# Changing a minibinder against TrmO

The target was the bacterial tRNA (N6-threonylcarbamoyladenosine(37)-N6)-methyltransferase TrmO.

Target sequence: MDKELCIIGYVESSLTSKDEAPKMEDENAPQAMVRIDPVYRAAMQNLAPGDDVILLTWLHEANRSYLQVHPRGDVHREKRGVFSTRSPDRPNPIGIHRVTLLAVDNGEEPSILVDGIEALNGTPVLDIKPVARTYRSDEEL

Starting binder sequence: QSAADEALLRNGVDPKTGAYYQNEEMTEEQRYQMRRHIKVVAYLLEKNGEPEELERLLGMSFEEATDFHLEVTKKYDPQNYEYVKEMLDEYR

Predicted structure:
Amino acid sequence: MDKELCIIGYVESSLTSKDEAPKMEDENAPQAMVRIDPVYRAAMQNLAPGDDVILLTWLHEANRSYLQVHPRGDVHREKRGVFSTRSPDRPNPIGIHRVTLLAVDNGEEPSILVDGIEALNGTPVLDIKPVARTYRSDEEL
Amino acid sequence: QSAADEALLRNGVDPKTGAYYQNEEMTEEQRYQMRRHIKVVAYLLEKNGEPEELERLLGMSFEEATDFHLEVTKKYDPQNYEYVKEMLDEYR
């Protein structure tokens, strides 16, 4: 049984280190390109500018050994189990990013341009899903 | 990115939510669609050297902004016009 995730593409961003990333998730995140492996070109059919989608990323620089973290890294706060947090430092560091597509190029080098994502340059992308109608509020994923 | 966000702010739009100046007459769905309109329109106008045209959104109704979005799409991203039109017609 094949249990491996397929990387469908990579983020191209001006963010090159965690110190450059916005402190609040999506307020100051820069526009970024996501380059999609051409083998998945057919899966991009019907993506268009204006779509709200959820990108699932692999936060490959995360520490996968943490089961508990201090909220926002503040050691003066009580530790919480990572599953009660959105810390990237967790057994499977999957990032969840709600973005708006600004452009879609489904040609020989397929790509999407998103309005803002805090993922670093080179971050693997695992999946793209549409925003469900019940989650269209900007305060929810 | 920051230029598009600045254009949105200049026109009274919260870049994160797409909200116009507390326009209480718009439905939640219309506010959501307006946010998406403004982000894409701002991008297309900036990319094509007309960022000042975003000021036309100031004071537009939801219907007028929808038509403006379609106008800009037809001019600068025509291959997506029919899909965008179908998407926007769902919420008109």

All structures and binding effects here were predicted by computation, not measured.

## Step 1: p.Tyr43Ser/p.Glu90Lys

The predicted interaction between the target and the p.Tyr43Ser/p.Glu90Lys variant suffered. In the parent, here the starting binder, Tyr43 in helix 2 lay against target Leu102 and Leu113, and Glu90 in helix 5 formed a salt bridge with target Arg133. The variant could not be placed reliably. Serine would leave the leucines exposed and lysine could repel the arginine, so either might have hurt.

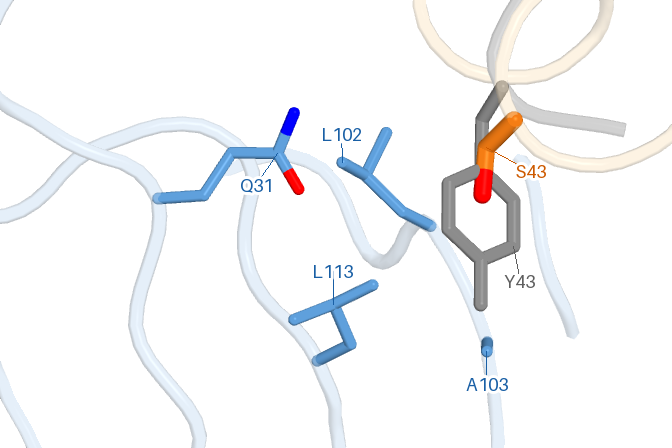
Binder change p.Tyr43Ser near target Leu102, Ala103 and Leu113, with the old side chain gray, the new one orange and target residues blue. Dashes in these pictures mark polar contacts in a single prediction; a bond that most other predictions lack is treated as absent in the text.

## Step 2: p.Lys16Leu/p.Thr17Ile

The p.Lys16Leu/p.Thr17Ile variant was predicted to bind less strongly, and was set aside. In this binder loop, Lys16 had only grazed target Asp26, and Thr17 had no consistent partner. The variant's position was uncertain. Greasy side chains may suit an acidic neighborhood poorly, but such faint contacts explained little.

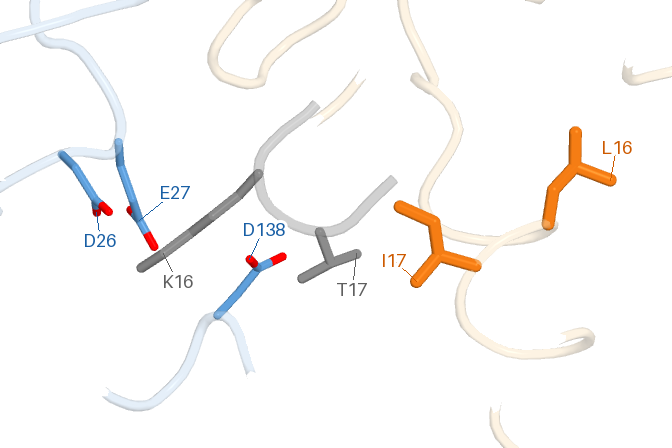
Changes p.Lys16Leu/p.Thr17Ile overlaid on the parent's pose, near target Asp26, Glu27 and Asp138.

## Step 3: p.Gln1Arg/p.Glu29Asp

The p.Gln1Arg/p.Glu29Asp variant brought no predicted gain or loss, so the parent stayed. Binder residue 1 had no steady contact in either form. In helix 2, the shorter Asp29 gave up the salt bridge with target Arg136 and rested on target Tyr135. The binder shifted, and its Tyr91 lost a hydrogen bond to Arg136, suggesting that these links were dispensable.

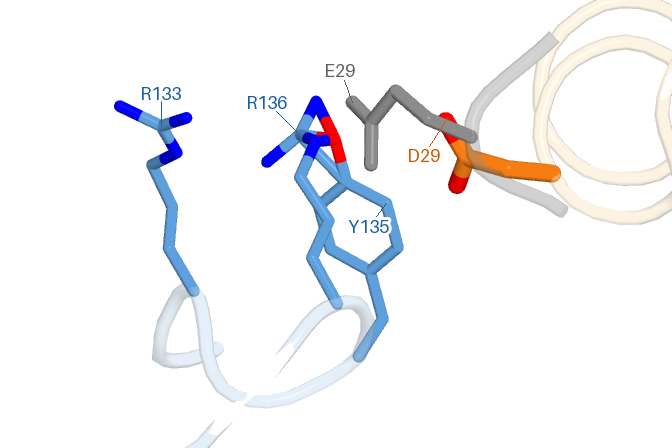
Change p.Glu29Asp with target Arg133, Tyr135 and Arg136.

## Step 4: p.Tyr43Phe/p.Met87Arg

The modelled interaction with the p.Tyr43Phe/p.Met87Arg variant benefited greatly, and it became the parent. Binder Phe43 still covered target Leu102 and Leu113 and added Ala103. In helix 5, Met87 had just brushed target Pro49 and Asp51, whereas Arg87 formed a salt bridge with Asp51 and a hydrogen bond to the Asn46 backbone.

The binder also moved, its Tyr32 gaining a hydrogen bond to target Arg98 and its Tyr83 meeting target Asn46. A long, positive side chain facing a carboxylate and a backbone carbonyl was a plausible source of the gain, though it was not tested alone.

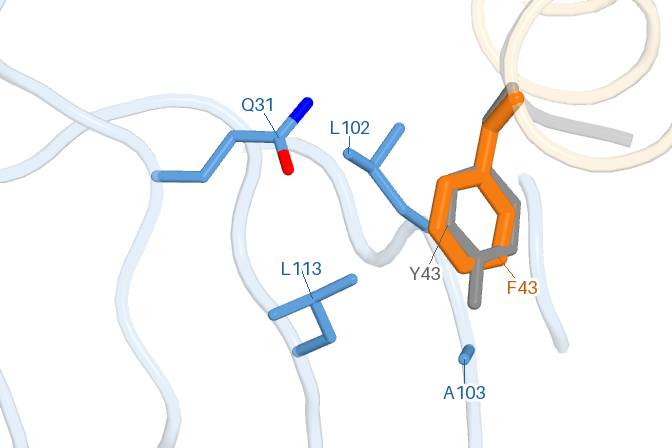
Change p.Tyr43Phe with target Leu102, Ala103 and Leu113.

## Step 5: p.Arg36Val/p.Glu90Asp

The p.Arg36Val/p.Glu90Asp variant was expected to bind less strongly and was not kept. Binder Arg36, in helix 2, had hydrogen-bonded to the backbone of target Gly50 and leaned on Asp52. Valine, whose side chain cannot donate a hydrogen bond, merely rested on Gly50. Binder Asp90 preserved the salt bridge with target Arg133, making position 36 the likelier cause.

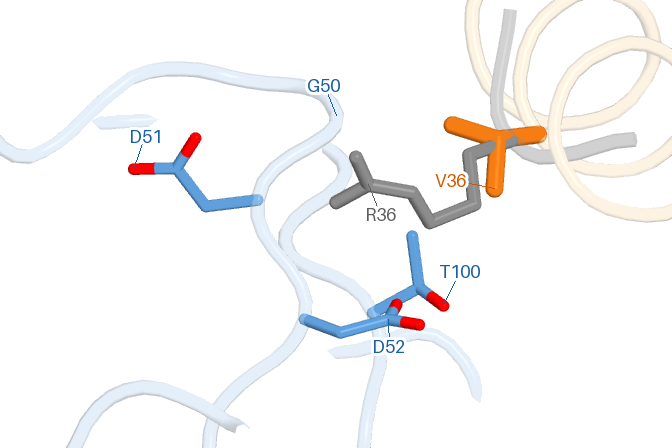
Change p.Arg36Val with target Gly50, Asp52 and Thr100.

## Step 6: p.Arg36Gln/p.Asn80Val

The p.Arg36Gln/p.Asn80Val variant was one to drop, predicted to bind far worse. It had no dependable pose. In the parent, Asn80 in helix 5 sat on target Pro49 and hydrogen-bonded to the Val104 backbone, a bond that valine's side chain cannot make. Glutamine at binder position 36 removed a charge but could in principle still bond to target Gly50.

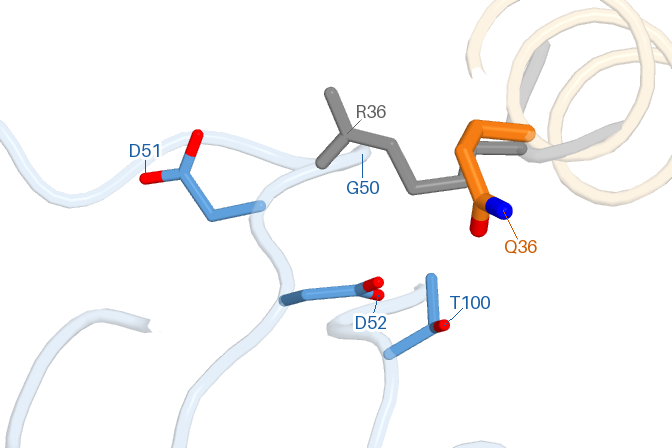
Change p.Arg36Gln overlaid on the parent's pose, near target Gly50, Asp52 and Thr100.

## Step 7: p.Glu28Phe/p.Asn80Gln

The predicted interaction with the p.Glu28Phe/p.Asn80Gln variant suffered badly, so the parent remained. Binder residue 28, in helix 2, went from skimming target Arg136 to skimming Asp138. Binder Gln80 retained the contacts with target Pro49 and Val104, but the pose shifted. Binder Arg35 traded its salt bridge with target Asp138 for one with Asp52, and binder Tyr32 lost its bond to target Arg98. Either the longer amide or the new ring may have displaced the binder.

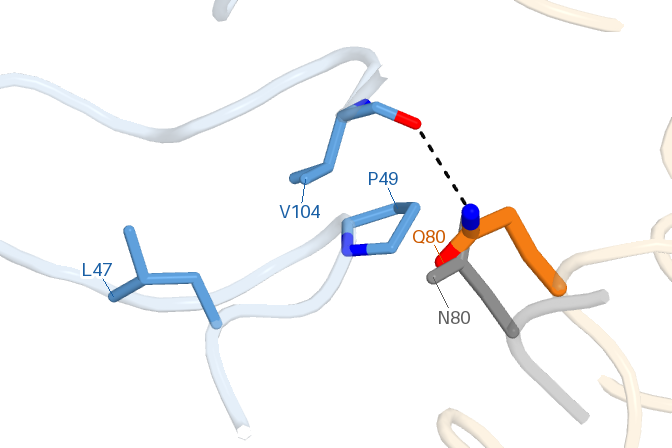
Change p.Asn80Gln with target Leu47, Pro49 and Val104.

## Step 8: p.Asp77Pro/p.Arg87Met

The p.Asp77Pro/p.Arg87Met variant was predicted to bind much less strongly and was discarded. No trustworthy pose emerged. Methionine at binder position 87 could not reproduce arginine's bonds to target Asp51 and Asn46, which fitted the reading of step 4. However, replacing Asp77, a binder loop residue at the fringe of target Pro49, with rigid proline could also have distorted the loop.

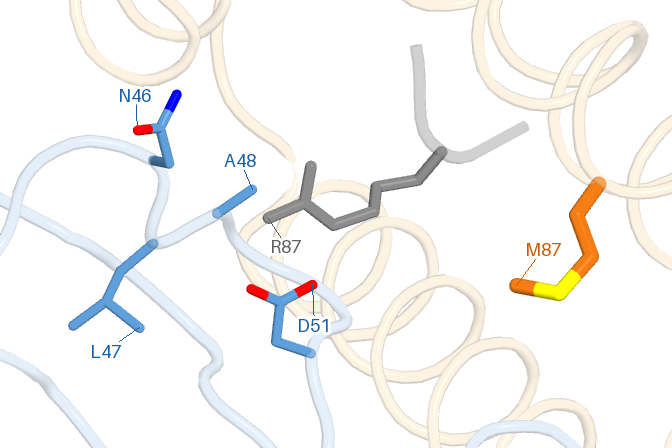
Change p.Arg87Met overlaid on the parent's pose, near target Asn46 and Asp51.

## Step 9: p.Arg36Gln/p.Glu90Ala

The p.Arg36Gln/p.Glu90Ala variant came out about even in predicted binding, leaving the parent in place. Binder Gln36 kept the hydrogen bond to the target Gly50 backbone and added bonds to Asp52 and Thr100. Binder Ala90 lost the salt bridge with target Arg133, and Tyr32 let go of target Arg98. Gains may have offset losses, but position 36 seemed to need a hydrogen-bond donor more than a charge. That cast suspicion on p.Asn80Val in step 6.

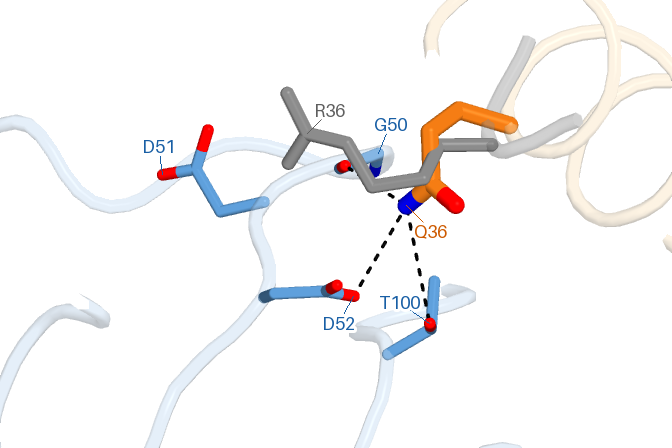
Change p.Arg36Gln with target Gly50, Asp52 and Thr100.

## Step 10: p.Lys39Arg/p.Tyr83Phe

The computed interaction with the p.Lys39Arg/p.Tyr83Phe variant suffered heavily, and it was dropped. In the parent, Lys39 in helix 2 lay along target Thr100 and paired with Asp115, while Tyr83 in helix 5 rested on target Asn46 and Ala48. The variant's placement was too uncertain to show whether the bulkier charged group or the missing hydroxyl mattered.

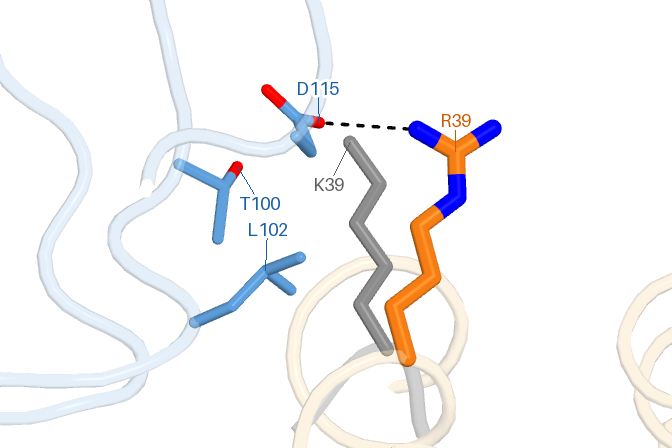
Change p.Lys39Arg with target Thr100, Leu102 and Asp115.

## Step 11: p.Phe43Tyr/p.His69Tyr

The p.Phe43Tyr/p.His69Tyr variant was predicted to bind more strongly, and became the parent. Restored binder Tyr43 covered target Leu102, Ala103 and Leu113 just as phenylalanine had. In helix 4, Tyr69 reached the edge of target Pro49 and Gly50, where histidine had made no steady contact, and binder Arg36 settled against target Thr100. These small differences did not single out a cause. Still, phenylalanine was evidently not required, which pointed further to Arg87 in step 4.

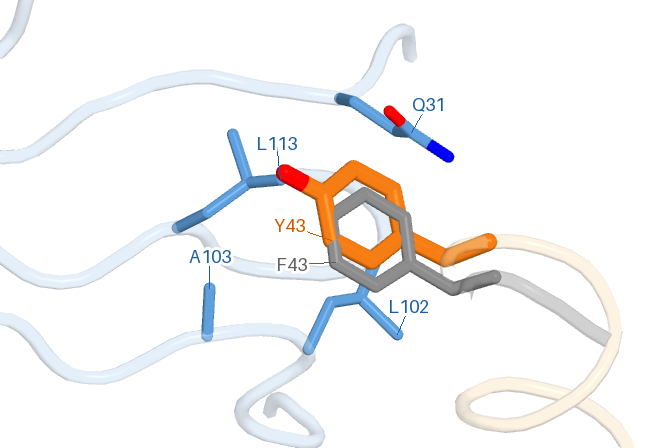
Change p.Phe43Tyr with target Leu102, Ala103 and Leu113.

## Step 12: p.Glu28Phe/p.Lys39Arg

The p.Glu28Phe/p.Lys39Arg variant was dropped, with much weaker binding predicted. Binder Phe28 gained a contact with target Arg136. Binder Arg39 kept the salt bridge to target Asp115 but lost lysine's snug fit against Thr100 and Asp115, so charge alone may not suffice there. Each change had already appeared in another poor variant, and neither could be blamed separately.

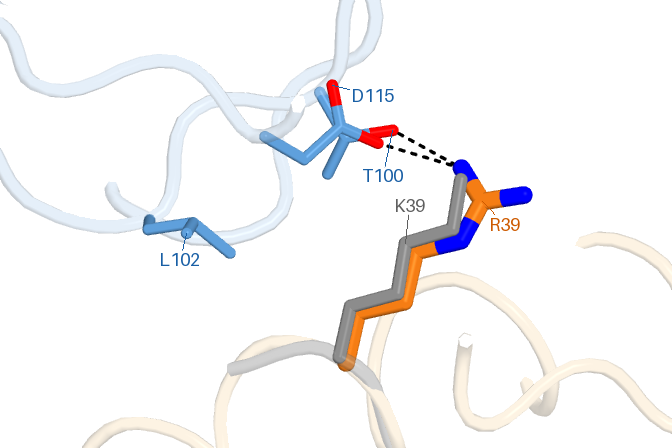
Change p.Lys39Arg with target Thr100, Leu102 and Asp115.

## Step 13: p.Glu29Trp/p.Tyr32His

The predicted interaction with the p.Glu29Trp/p.Tyr32His variant suffered, and the parent stood. In helix 2, Tyr32 had lain against target Asp52 and hydrogen-bonded to it, while the smaller histidine hardly reached Asp52 or Arg98. Binder Trp29 met target Tyr135, where glutamate no longer had a regular partner. Binder Arg36 gained a salt bridge with target Asp52, but Lys39 came off target Thr100. The bulky tryptophan may have unsettled the helix's fit.

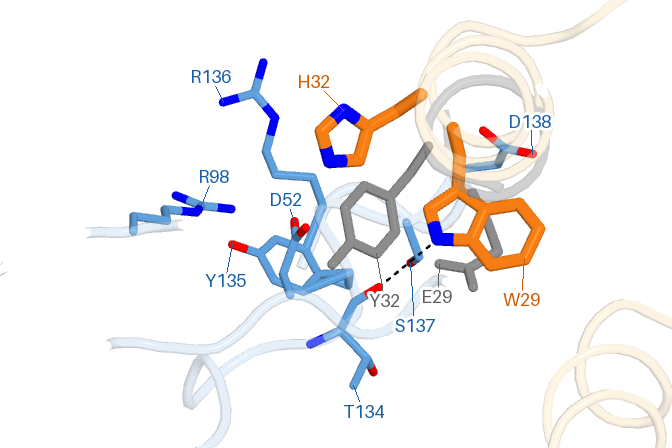
Changes p.Glu29Trp/p.Tyr32His with target Asp52, Arg98 and Tyr135.

## Step 14: p.Glu29Lys/p.Tyr32Asn

The p.Glu29Lys/p.Tyr32Asn variant was expected to bind about as strongly as the parent, and was not adopted. Neither new side chain held a target contact, although binder His37 came to rest on target Gly50. Losing the tyrosine's contacts with target Asp52 was therefore tolerated here, so their loss alone was an unconvincing explanation for step 13.

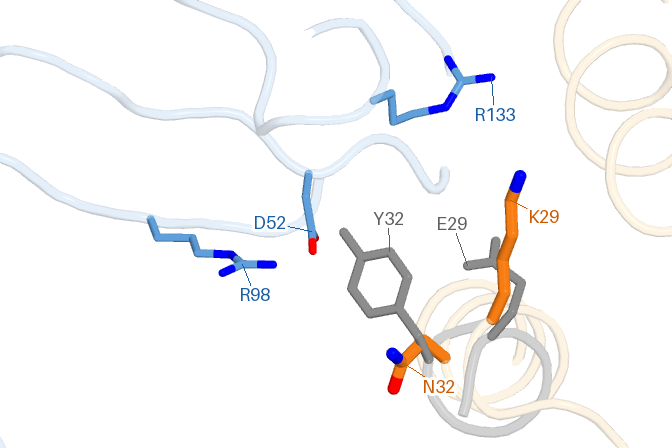
Changes p.Glu29Lys/p.Tyr32Asn with target Asp52, Arg98 and Arg133.

## Step 15: p.Ala7Ile/p.Glu29Pro

The p.Ala7Ile/p.Glu29Pro variant was a keeper, predicted to bind better, and became the parent. Neither binder position 7, in helix 1, nor position 29 touched the target consistently before or after. Binder His37 again met target Gly50, but that had brought no net gain in step 14, so the contacts left the result unexplained. Proline may have steadied the start of helix 2, or isoleucine the binder's fold.

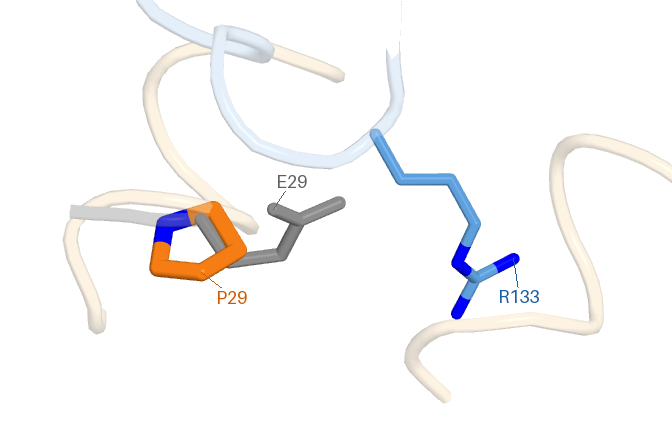
Change p.Glu29Pro with target Arg133.

## Step 16: p.Lys16Arg/p.His37Asn

The modelled interaction with the p.Lys16Arg/p.His37Asn variant suffered, and it was not carried forward. Binder Arg16 lay against target Asn28, where lysine had only glanced off Glu27, Asn28 and Asp115. Binder Asn37 lost histidine's contact with target Gly50. A ring may cover that exposed backbone better than a small amide, though the loop change could also have contributed.

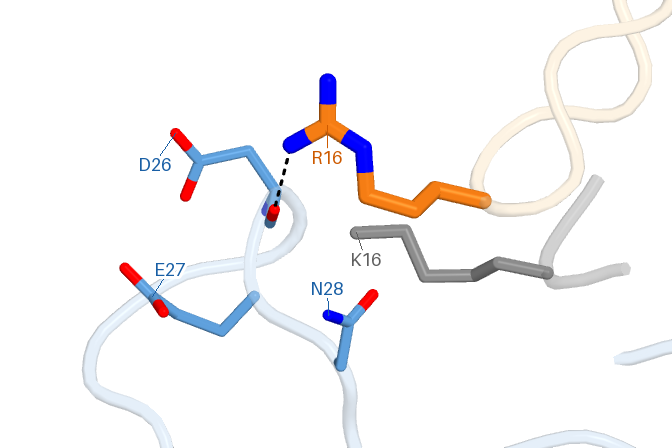
Change p.Lys16Arg with target Asp26, Glu27 and Asn28.

## The final design

The best design came from step 15 and differed from the start by p.Ala7Ile/p.Glu29Pro/p.His69Tyr/p.Met87Arg. Its interface was modelled with confidence, and its predicted binding was far better than the starting binder's.

Final binder sequence: QSAADEILLRNGVDPKTGAYYQNEEMTEPQRYQMRRHIKVVAYLLEKNGEPEELERLLGMSFEEATDFYLEVTKKYDPQNYEYVKERLDEYR

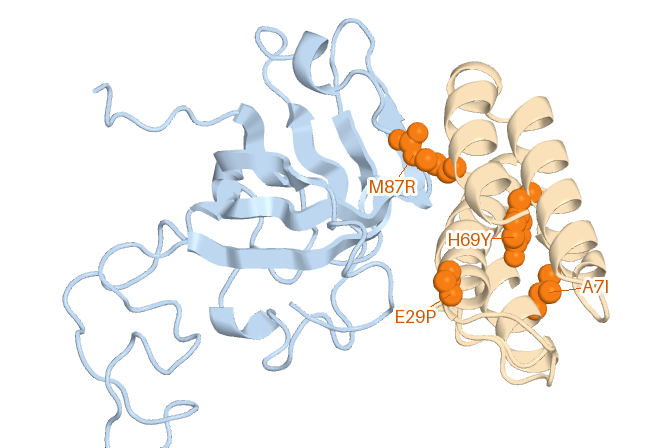
The whole final complex, with the target pale blue, the binder pale orange and side chains that differ from the start as orange spheres.

## What the predictions favored

Binder helices 2 and 5 carried the interface. The predictions favored an aromatic ring at position 43 over target Leu102, Ala103 and Leu113, with binder Val40 and Val84 against target Pro49. Around these, they favored Arg87 for target Asp51 and the Asn46 backbone, a long donor such as arginine or glutamine at 36 for the Gly50 backbone, Lys39 for Thr100 and Asp115, and Asn80 for the Val104 backbone.

Binder Arg35, His37 and Tyr83 added contacts with target Asp138, Gly50 and Asn46, respectively. Binder Tyr32 and Glu90 appeared more replaceable.

The predictions argued against removing the ring at 43, putting nonpolar side chains at 36, 80 or 87, and adding large aromatics at 28 or 29. Even the conservative p.Lys39Arg and p.Asn80Gln appeared only in much poorer variants. Since every change was tested with a partner, these preferences remained inferences.